The target is a U-box domain-containing protein from Pentapetalae.

Target sequence: MERNRENLAREGAVGGLIGYLSTAEIHKRSLAPMAMSAIENLLSVATAKDAIINHPSGVKAIVKMVFRVSDHQGSESAVNSLLLICSDSKSAREKAIVDGVLTQLLLLLQSQCNGRIKTKARMLLKLLRSMWNE

Starting minibinder sequence: MDVYEVLEEFFKEQNLSEKEAIQNLASFASAFQKSGGVPNIPLEDIREILKNALKLPTPSERAEYMREEFKKRQ

The predicted pose of the binder on its target:
Amino acid sequence: MERNRENLAREGAVGGLIGYLSTAEIHKRSLAPMAMSAIENLLSVATAKDAIINHPSGVKAIVKMVFRVSDHQGSESAVNSLLLICSDSKSAREKAIVDGVLTQLLLLLQSQCNGRIKTKARMLLKLLRSMWNE
Amino acid sequence: MDVYEVLEEFFKEQNLSEKEAIQNLASFASAFQKSGGVPNIPLEDIREILKNALKLPTPSERAEYMREEFKKRQ
């Protein structure tokens, strides 16, 4: 049972969820918030976390979900996911910066999203700024 | 209509809890990835495969069933 869950996390679910989130028309993907929640859940598994960080589009897909013009569903899961991977991976921090996470966080903070999400977005900004120049 | 739109319509028709929907999405995404992202089969066959997969009790069994059905039709 545990081995099957780990195999699913390592071999297919990460790639499939990232593929779904990587479409050009992410605002039209009605399952995007649910896919982002699934990615957040997978980040509790170390092999899935590594698979997401090392995937060519994994961090980028999460960054895209931080701020969407259509709505903010999935934004909390995206910020939570970035907090998890950026806190202990320099590679994830670098990829997130290259993929535009700072702009995405600023747009999210200026939006009509709830205060809980804004608090988490500020936490992520502080984390990225404190580690970037050190 | 692409395979992701079929998946979206399918999930809209299901009366699943959020936890069940998340687990099934991960399972179905896994099967699509192993098939090369977009199975080269009629969309109506994809709908039937998704429907039958939900009859199975675990996410692992659902993913395996879908992978085998996609493979048979190549």
């Amino acid at each position: 049972m545990e081995r099957n869950r780990e195999n699913l996390a390592r071999e297919g679910a990460v790639g499939g969820l990232i593929g779904y989130l990587s479409t050009a028309e992410i605002h039209k993907r009605s399952l995007a918030p649910m896919a982002m929640s699934a990615i957040e859940n997978l980040l509790s598994v170390a092999t899935a976390k590594d698979a997401i960080i090392n995937h060519p589009s994994g961090v980028k897909a999460i960054v895209k979900m931080v701020f969407r013009v259509s709505d903010h569903q999935g934004s909390e899961s995206a910020v939570n996911s970035l907090l998890l991977i950026c806190s202990d991976s320099k590679s994830a921090r670098e990829k997130a910066i290259v993929d535009g996470v700072l702009t995405q966080l600023l747009l999210l903070l200026q939006s009509q999203c709830n205060g809980r999400i804004k608090t988490k977005a500020r936490m992520l900004l502080k984390l990225l700024r404190s580690m970037w120049n050190e | 209509m692409d395979v992701y739109e079929v998946l979206e319509e399918f999930f809209k028709e299901q009366n699943l809890s959020e936890k069940e929907a998340i687990q099934n999405l991960a399972s179905f995404a896994s099967a699509f990835q192993k098939s090369g992202g977009v199975p080269n089969i009629p969309l109506e066959d994809i709908r039937e495969i998704l429907k039958n997969a939900l009859k199975l009790p675990t996410p692992s069994e659902r993913a395996e069933y879908m992978r085998e059905e996609f493979k048979k039709r190549q």

Every structure here is a computed model, and every binding outcome is a prediction rather than a measurement.

With leucine in place of the binder's Tyr4, is predicted binding better than, worse than or the same as that of the starting design, the initial baseline?

Result: Much worse. In helix 1, Tyr4 rests against target Tyr20 and Thr23, whereas the leucine variant cannot be placed reliably on the target. A smaller, branched side chain may be a poor substitute for the broad aromatic ring, so tyrosine stays.

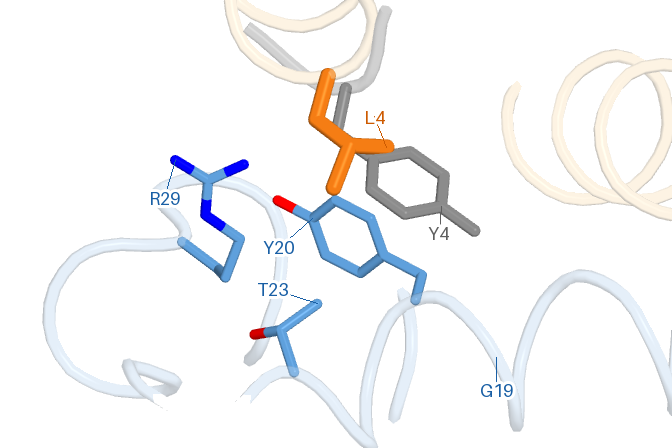
Leucine in place of Tyr4 near target Tyr20 and Thr23, with the old side chain gray, the new one orange and target residues blue. These views use one predicted model apiece and draw its polar contacts as dashes; the text counts only contacts that most of the models share.

How does glutamine in place of the binder's Glu8 affect the computed thermodynamic favourability of binding?

Result: It goes down sharply. This helix 1 glutamate forms a salt bridge with target Arg29, hydrogen-bonds to target Tyr20 and the backbone of target Ser30, and touches target Leu31. Glutamine is similar in size yet gives no dependable complex, suggesting that the negative charge matters.

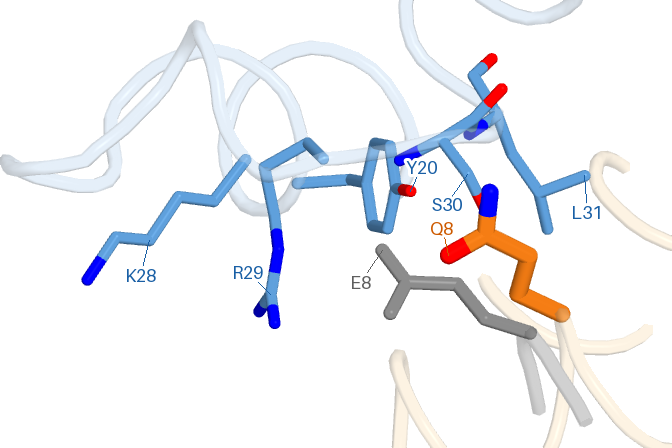
Glutamine in place of Glu8, overlaid on the earlier pose beside target Tyr20, Arg29 and Ser30.

Is the variant with aspartate in place of the binder's Glu5 predicted to bind worse than the baseline?

Result: Yes, worse. Glu5, in helix 1, only grazes target Arg29, while the shorter aspartate forms a salt bridge with it. That apparent gain does not explain the decline, and the baseline stands.

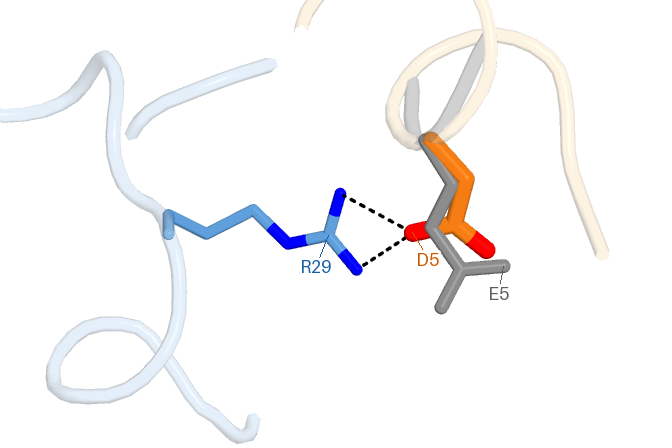
Aspartate in place of Glu5, beside target Arg29.

What does alanine in place of the binder's Ser30 do to predicted affinity?

Result: It raises it. In helix 2, serine lies against target Gly12, while alanine meets target Glu11 and Ala13. Binder Gln33 picks up target Gly12, and binder Ile22 loses target Met34. Alanine favors helices and has no hydroxyl to strip of water, either of which could help. This variant becomes the baseline.

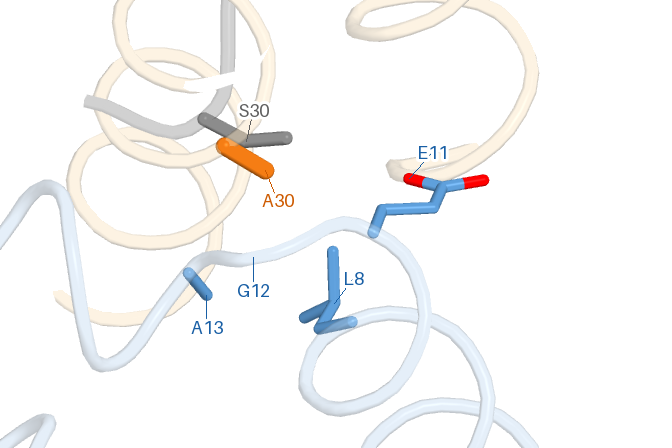
Alanine in place of binder Ser30, near target Glu11, Gly12 and Ala13.

With phenylalanine in place of the binder's Leu25, is modelled binding better, worse or the same?

Result: Much worse than the baseline. From helix 2, Leu25 fits among target Leu17, Leu31, Met34 and Ala35. Phenylalanine keeps these neighbors and reaches target Tyr20, but binder Leu7 loses target Leu31, and binder Ala30 and Lys34 lose target Glu11. The ring may be too bulky for this hydrophobic patch, shifting the surrounding interface.

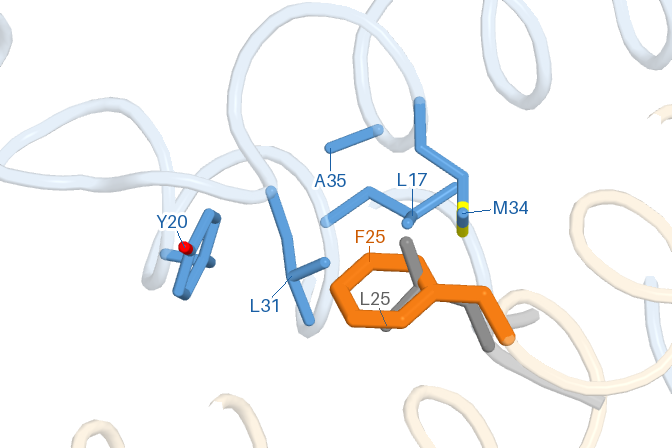
Phenylalanine in place of Leu25, among target Leu17, Tyr20, Leu31, Met34 and Ala35.

How is the predicted favourability of binding affected by isoleucine in place of the binder's Ala29?

Result: It goes down steeply. Both side chains sit against target Gly16 and Leu17 from helix 2. Binder Ile22 regains target Met34, but binder Ala30 and Lys34 part from target Glu11. Alanine opposite glycine lets helices approach closely, and isoleucine probably wedges them apart.

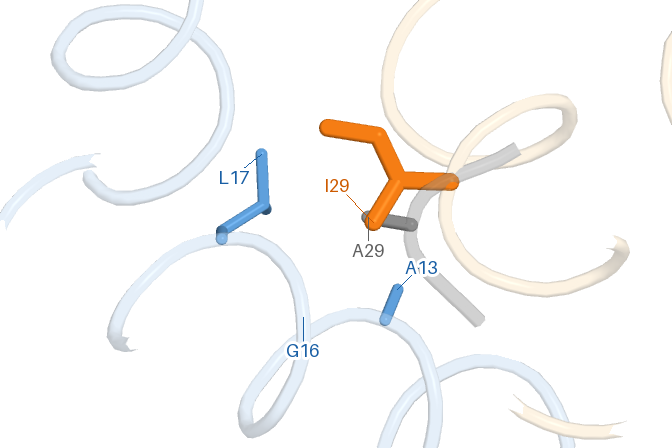
Isoleucine in place of Ala29, facing target Ala13, Gly16 and Leu17.

Is a binder with phenylalanine in place of Tyr4 and tyrosine in place of Glu5 expected to bind worse than the baseline?

Result: Yes, far worse. Phe4 keeps target Tyr20 and Thr23 and adds target Gly19, while Tyr5 merely brushes target Arg29, as glutamate does. Helix 1 loses a hydroxyl at one position and a charge at the next, but the contacts offer no clear cause, and neither substitution can be blamed alone.

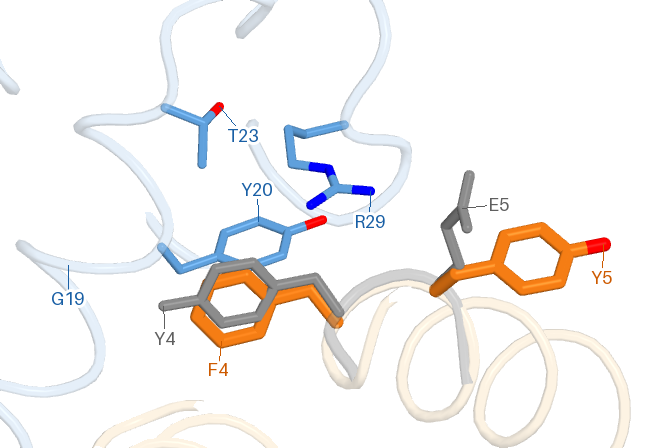
Phenylalanine in place of Tyr4 and tyrosine in place of Glu5, near target Gly19, Tyr20, Thr23 and Arg29.

What do methionine in place of Tyr4 and isoleucine in place of Leu25 do to the binder's computed affinity?

Result: They lower it greatly. In the baseline, Tyr4 covers target Tyr20 and Thr23, and Leu25 occupies the patch around target Leu17 and Met34. The variant finds no convincing arrangement. Both replacements are hydrophobic, so shape may be the problem: methionine lacks a ring, and isoleucine branches nearer the backbone.

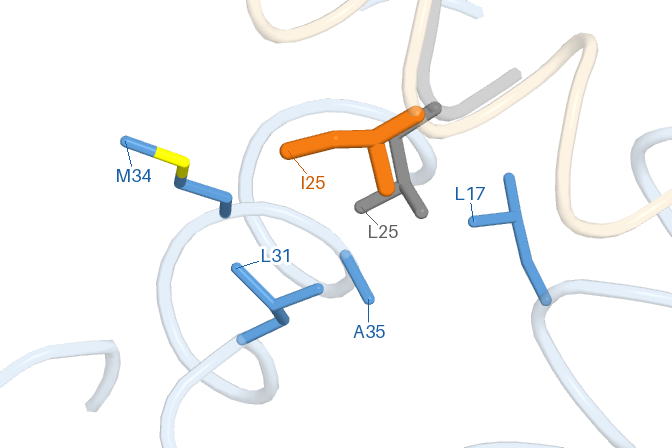
Isoleucine in place of Leu25, among target Leu17, Leu31, Met34 and Ala35.

With leucine in place of Lys34 and valine in place of Ile49, is the binder predicted to bind better, worse or the same?

Result: Much worse than the baseline. Lys34, in helix 2, leans on target Glu11, while Ile49, in helix 3, has no consistent target contact. The variant's placement is uncertain. Removing a positive charge near glutamate could hurt, as could altered packing within the binder, but the effects are not separated.

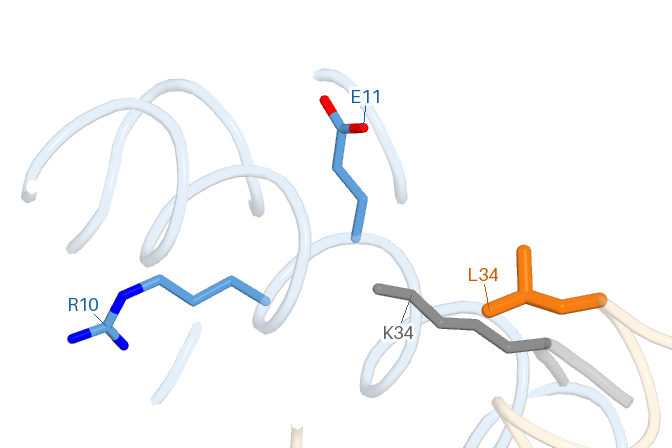
Leucine in place of Lys34, near target Arg10 and Glu11.

How does lysine in place of the binder's Phe11 affect the modelled favourability of binding?

Result: It drops a long way. The helix 1 ring lies on target Leu31 and Met34, and with lysine no trustworthy complex emerges. A charged group is probably costly to bury against these nonpolar side chains.

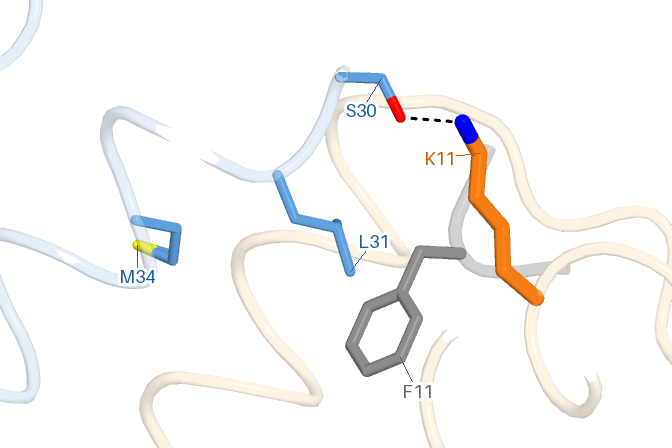
Lysine in place of Phe11, beside target Ser30, Leu31 and Met34.

Is the variant with valine in place of the binder's Ile22 predicted to bind worse than the baseline?

Result: No, they are comparable. Ile22, in helix 2, touches target Ser37 and Ala38; valine keeps both and also meets target Met34. The smaller branched side chain seems sufficient, but it brings no clear advantage and is not carried forward.

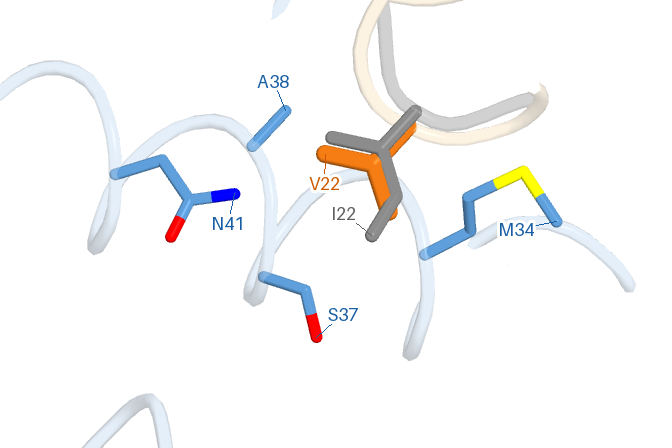
Valine in place of Ile22, near target Met34, Ser37 and Ala38.

What do tryptophan in place of Phe11 and glutamate in place of Lys34 do to the binder's expected affinity?

Result: They lower it substantially. The baseline sets Phe11 against target Leu31 and Met34, and Lys34 against target Glu11, but the variant's contacts cannot be assigned with confidence. The larger ring may crowd its site, the new glutamate may repel the target's, or both.

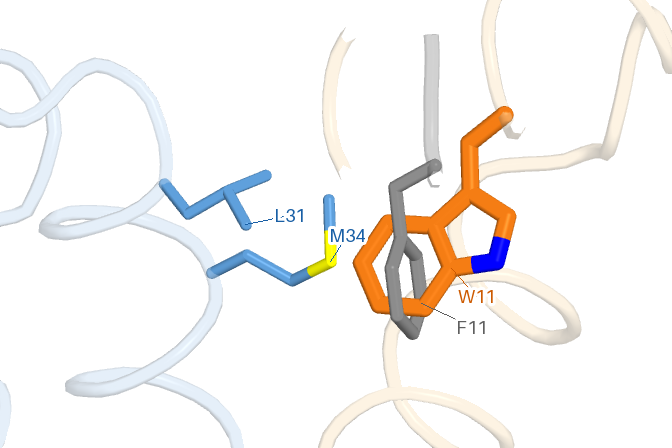
Tryptophan in place of Phe11, beside target Leu31 and Met34.

With tryptophan in place of the binder's Glu8, is computed binding better, worse or the same?

Result: Far worse than the baseline, with no well-defined binding position. A bulky neutral ring cannot reproduce glutamate's polar links to target Tyr20, Arg29 and Ser30. Together with the glutamine variant, this points to a preference for a carboxylate.

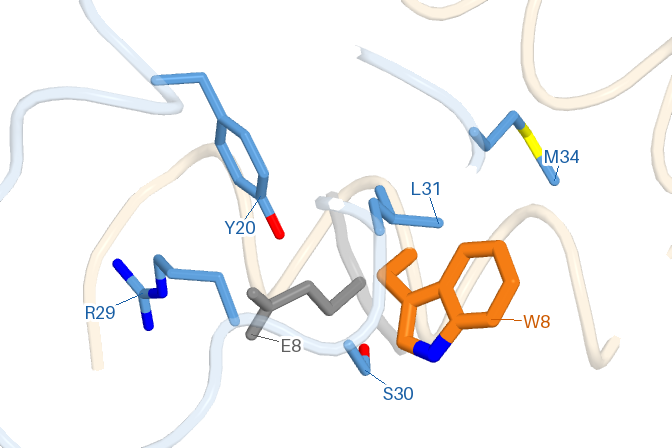
Tryptophan in place of Glu8, overlaid on the earlier pose beside target Tyr20, Arg29, Ser30 and Leu31.

How do tryptophan in place of the binder's Tyr4 and tyrosine in place of its Leu7 affect the predicted favourability of binding?

Result: It goes up sharply. In helix 1, Trp4 keeps target Tyr20 but leaves target Thr23, while Tyr7 retains leucine's contact with target Leu31. Elsewhere, binder Ser60 gains hydrogen bonds to target Asn4 and Asn7, and binder Ile22 regains target Met34. Binder Glu8 loses its salt bridge to target Arg29, and binder Leu25 loses target Leu31. The larger aromatics may reseat the binder, though neither earns the credit alone. Both join Ala30 in the new baseline.

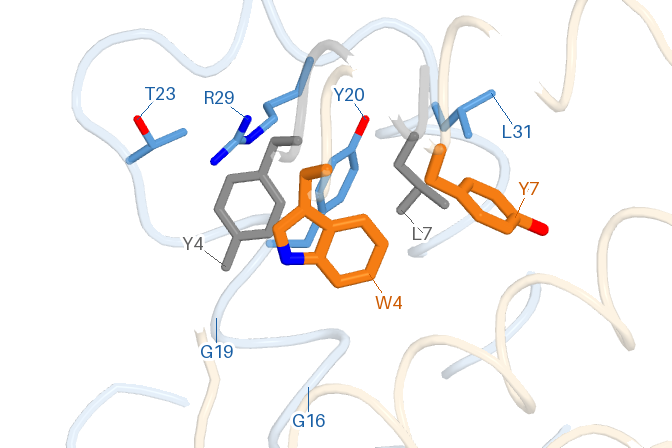
Tryptophan in place of Tyr4 and tyrosine in place of Leu7, near target Tyr20, Thr23, Arg29 and Leu31.

On this baseline, does isoleucine in place of the binder's Ala29 make predicted binding worse?

Result: Yes, much worse. Alanine now nestles against target Ala13, Gly16 and Leu17, and the isoleucine variant has no reliable fit. A large decline in both backgrounds strengthens the inference that space here is tight.

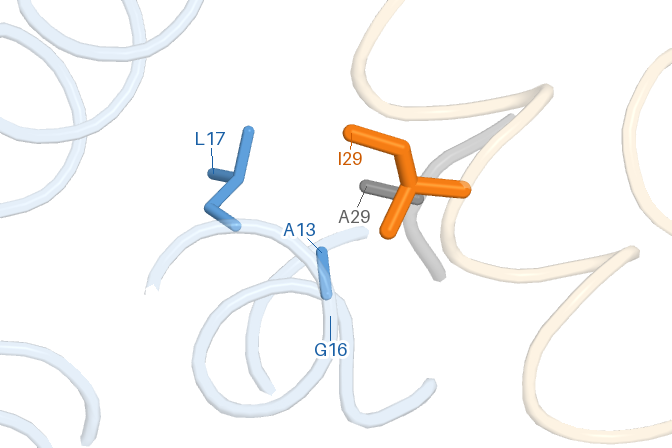
Isoleucine in place of Ala29, beside target Ala13, Gly16 and Leu17.

What do proline in place of Asp2 and tyrosine in place of Ser60 do to the binder's modelled affinity?

Result: They lower it. Asp2, in a loop, forms a salt bridge with target Arg29, whereas proline makes no lasting contact. In helix 4, Tyr60 rests on target Asn7 without serine's hydrogen bonds, and binder Pro59 loses target Asn4. Lost polar interactions at either site could be responsible.

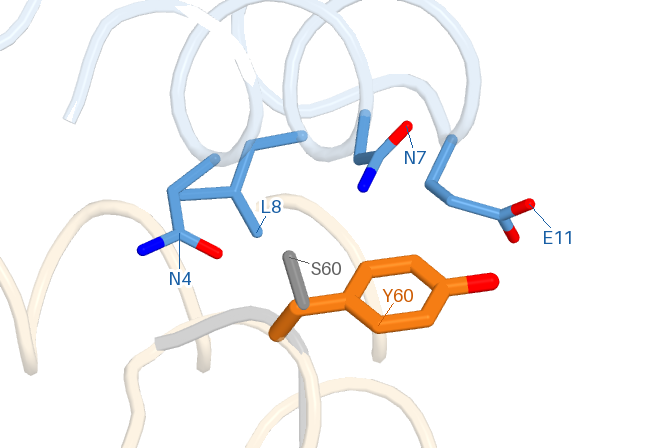
Tyrosine in place of Ser60, near target Asn4, Asn7, Leu8 and Glu11.

With glutamate in place of the binder's Ser60, is predicted binding better, worse or the same?

Result: Worse than the baseline. Glutamate touches target Asn4 but gives up the hydrogen bonds to target Asn4 and Asn7. Binder Pro59 also loses target Asn4, and binder Lys34 loses target Glu11. Serine's short reach seems to suit these amides better than a longer side chain, consistent with the tyrosine variant.

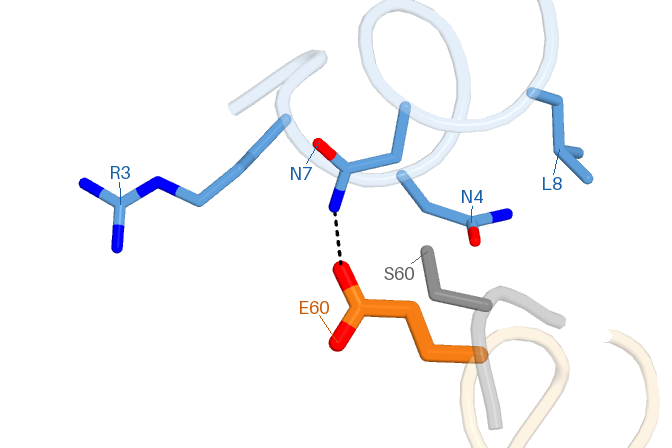
Glutamate in place of Ser60, near target Arg3, Asn4 and Asn7.

How do phenylalanine in place of the binder's Leu25 and leucine in place of its Lys34 affect the computed favourability of binding?

Result: It falls far below the baseline's. Phe25 gains target Tyr20 and Leu31 but loses target Met34, and Leu34 does not maintain lysine's contact with target Glu11. Binder Glu8 loses its hydrogen bond to the target's Ser30 backbone, while binder Ile22 and Ala30 lose target Ser37 and Glu11, respectively. Crowding would fit the earlier Phe25 variant, although the missing charge may contribute.

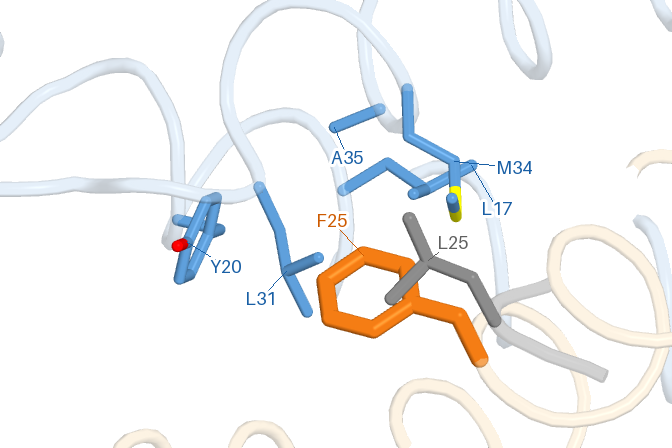
Phenylalanine in place of Leu25, surrounded by target Leu17, Tyr20, Leu31, Met34 and Ala35.

The best design overall carries tryptophan in place of Tyr4, tyrosine in place of Leu7 and alanine in place of Ser30, and is predicted to bind far better than the starting design.

Final sequence: MDVWEVYEEFFKEQNLSEKEAIQNLASFAAAFQKSGGVPNIPLEDIREILKNALKLPTPSERAEYMREEFKKRQ

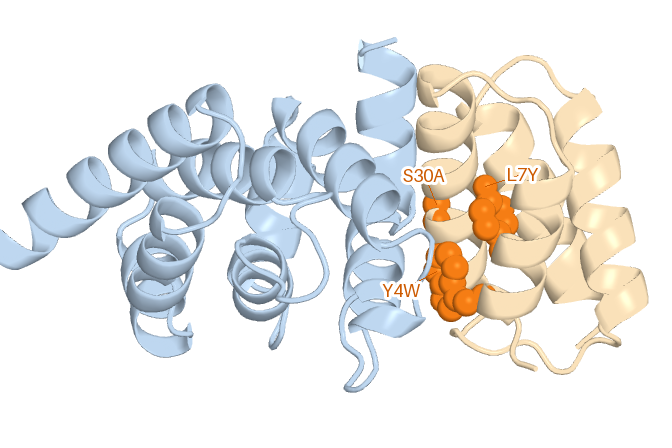
The whole final complex, with the target pale blue, the binder pale orange and side chains that differ from the start as orange spheres.

What does this target want from a binder?

The predictions favor an interface carried mainly by binder helices 1 and 2. In helix 1, they favor Trp4 and Tyr7 together, against target Tyr20 and Leu31, and Phe11 over target Leu31 and Met34. Binder position 8 prefers glutamate, whose hydrogen bonds persist in the best design even without its salt bridge.

In helix 2, fit appears to matter more than bulk: isoleucine or valine at 22, leucine at 25 for the target's hydrophobic patch, and alanine at 29 and 30 for a close approach. Around this core, the models favor a small hydrogen-bonding serine at binder position 60, facing target Asn4 and Asn7. The best design also pairs binder Asp2 with target Arg29, and binder Lys34 and Arg67 with target Glu11, though no variant isolates their contributions.

The predictions argue against enlarging binder positions 25, 29 or 60, removing the ring at 4, shortening Glu5, neutralizing Glu8 or putting lysine at 11. They also caution against trusting an added contact on its own, since a local gain can accompany losses elsewhere in the interface.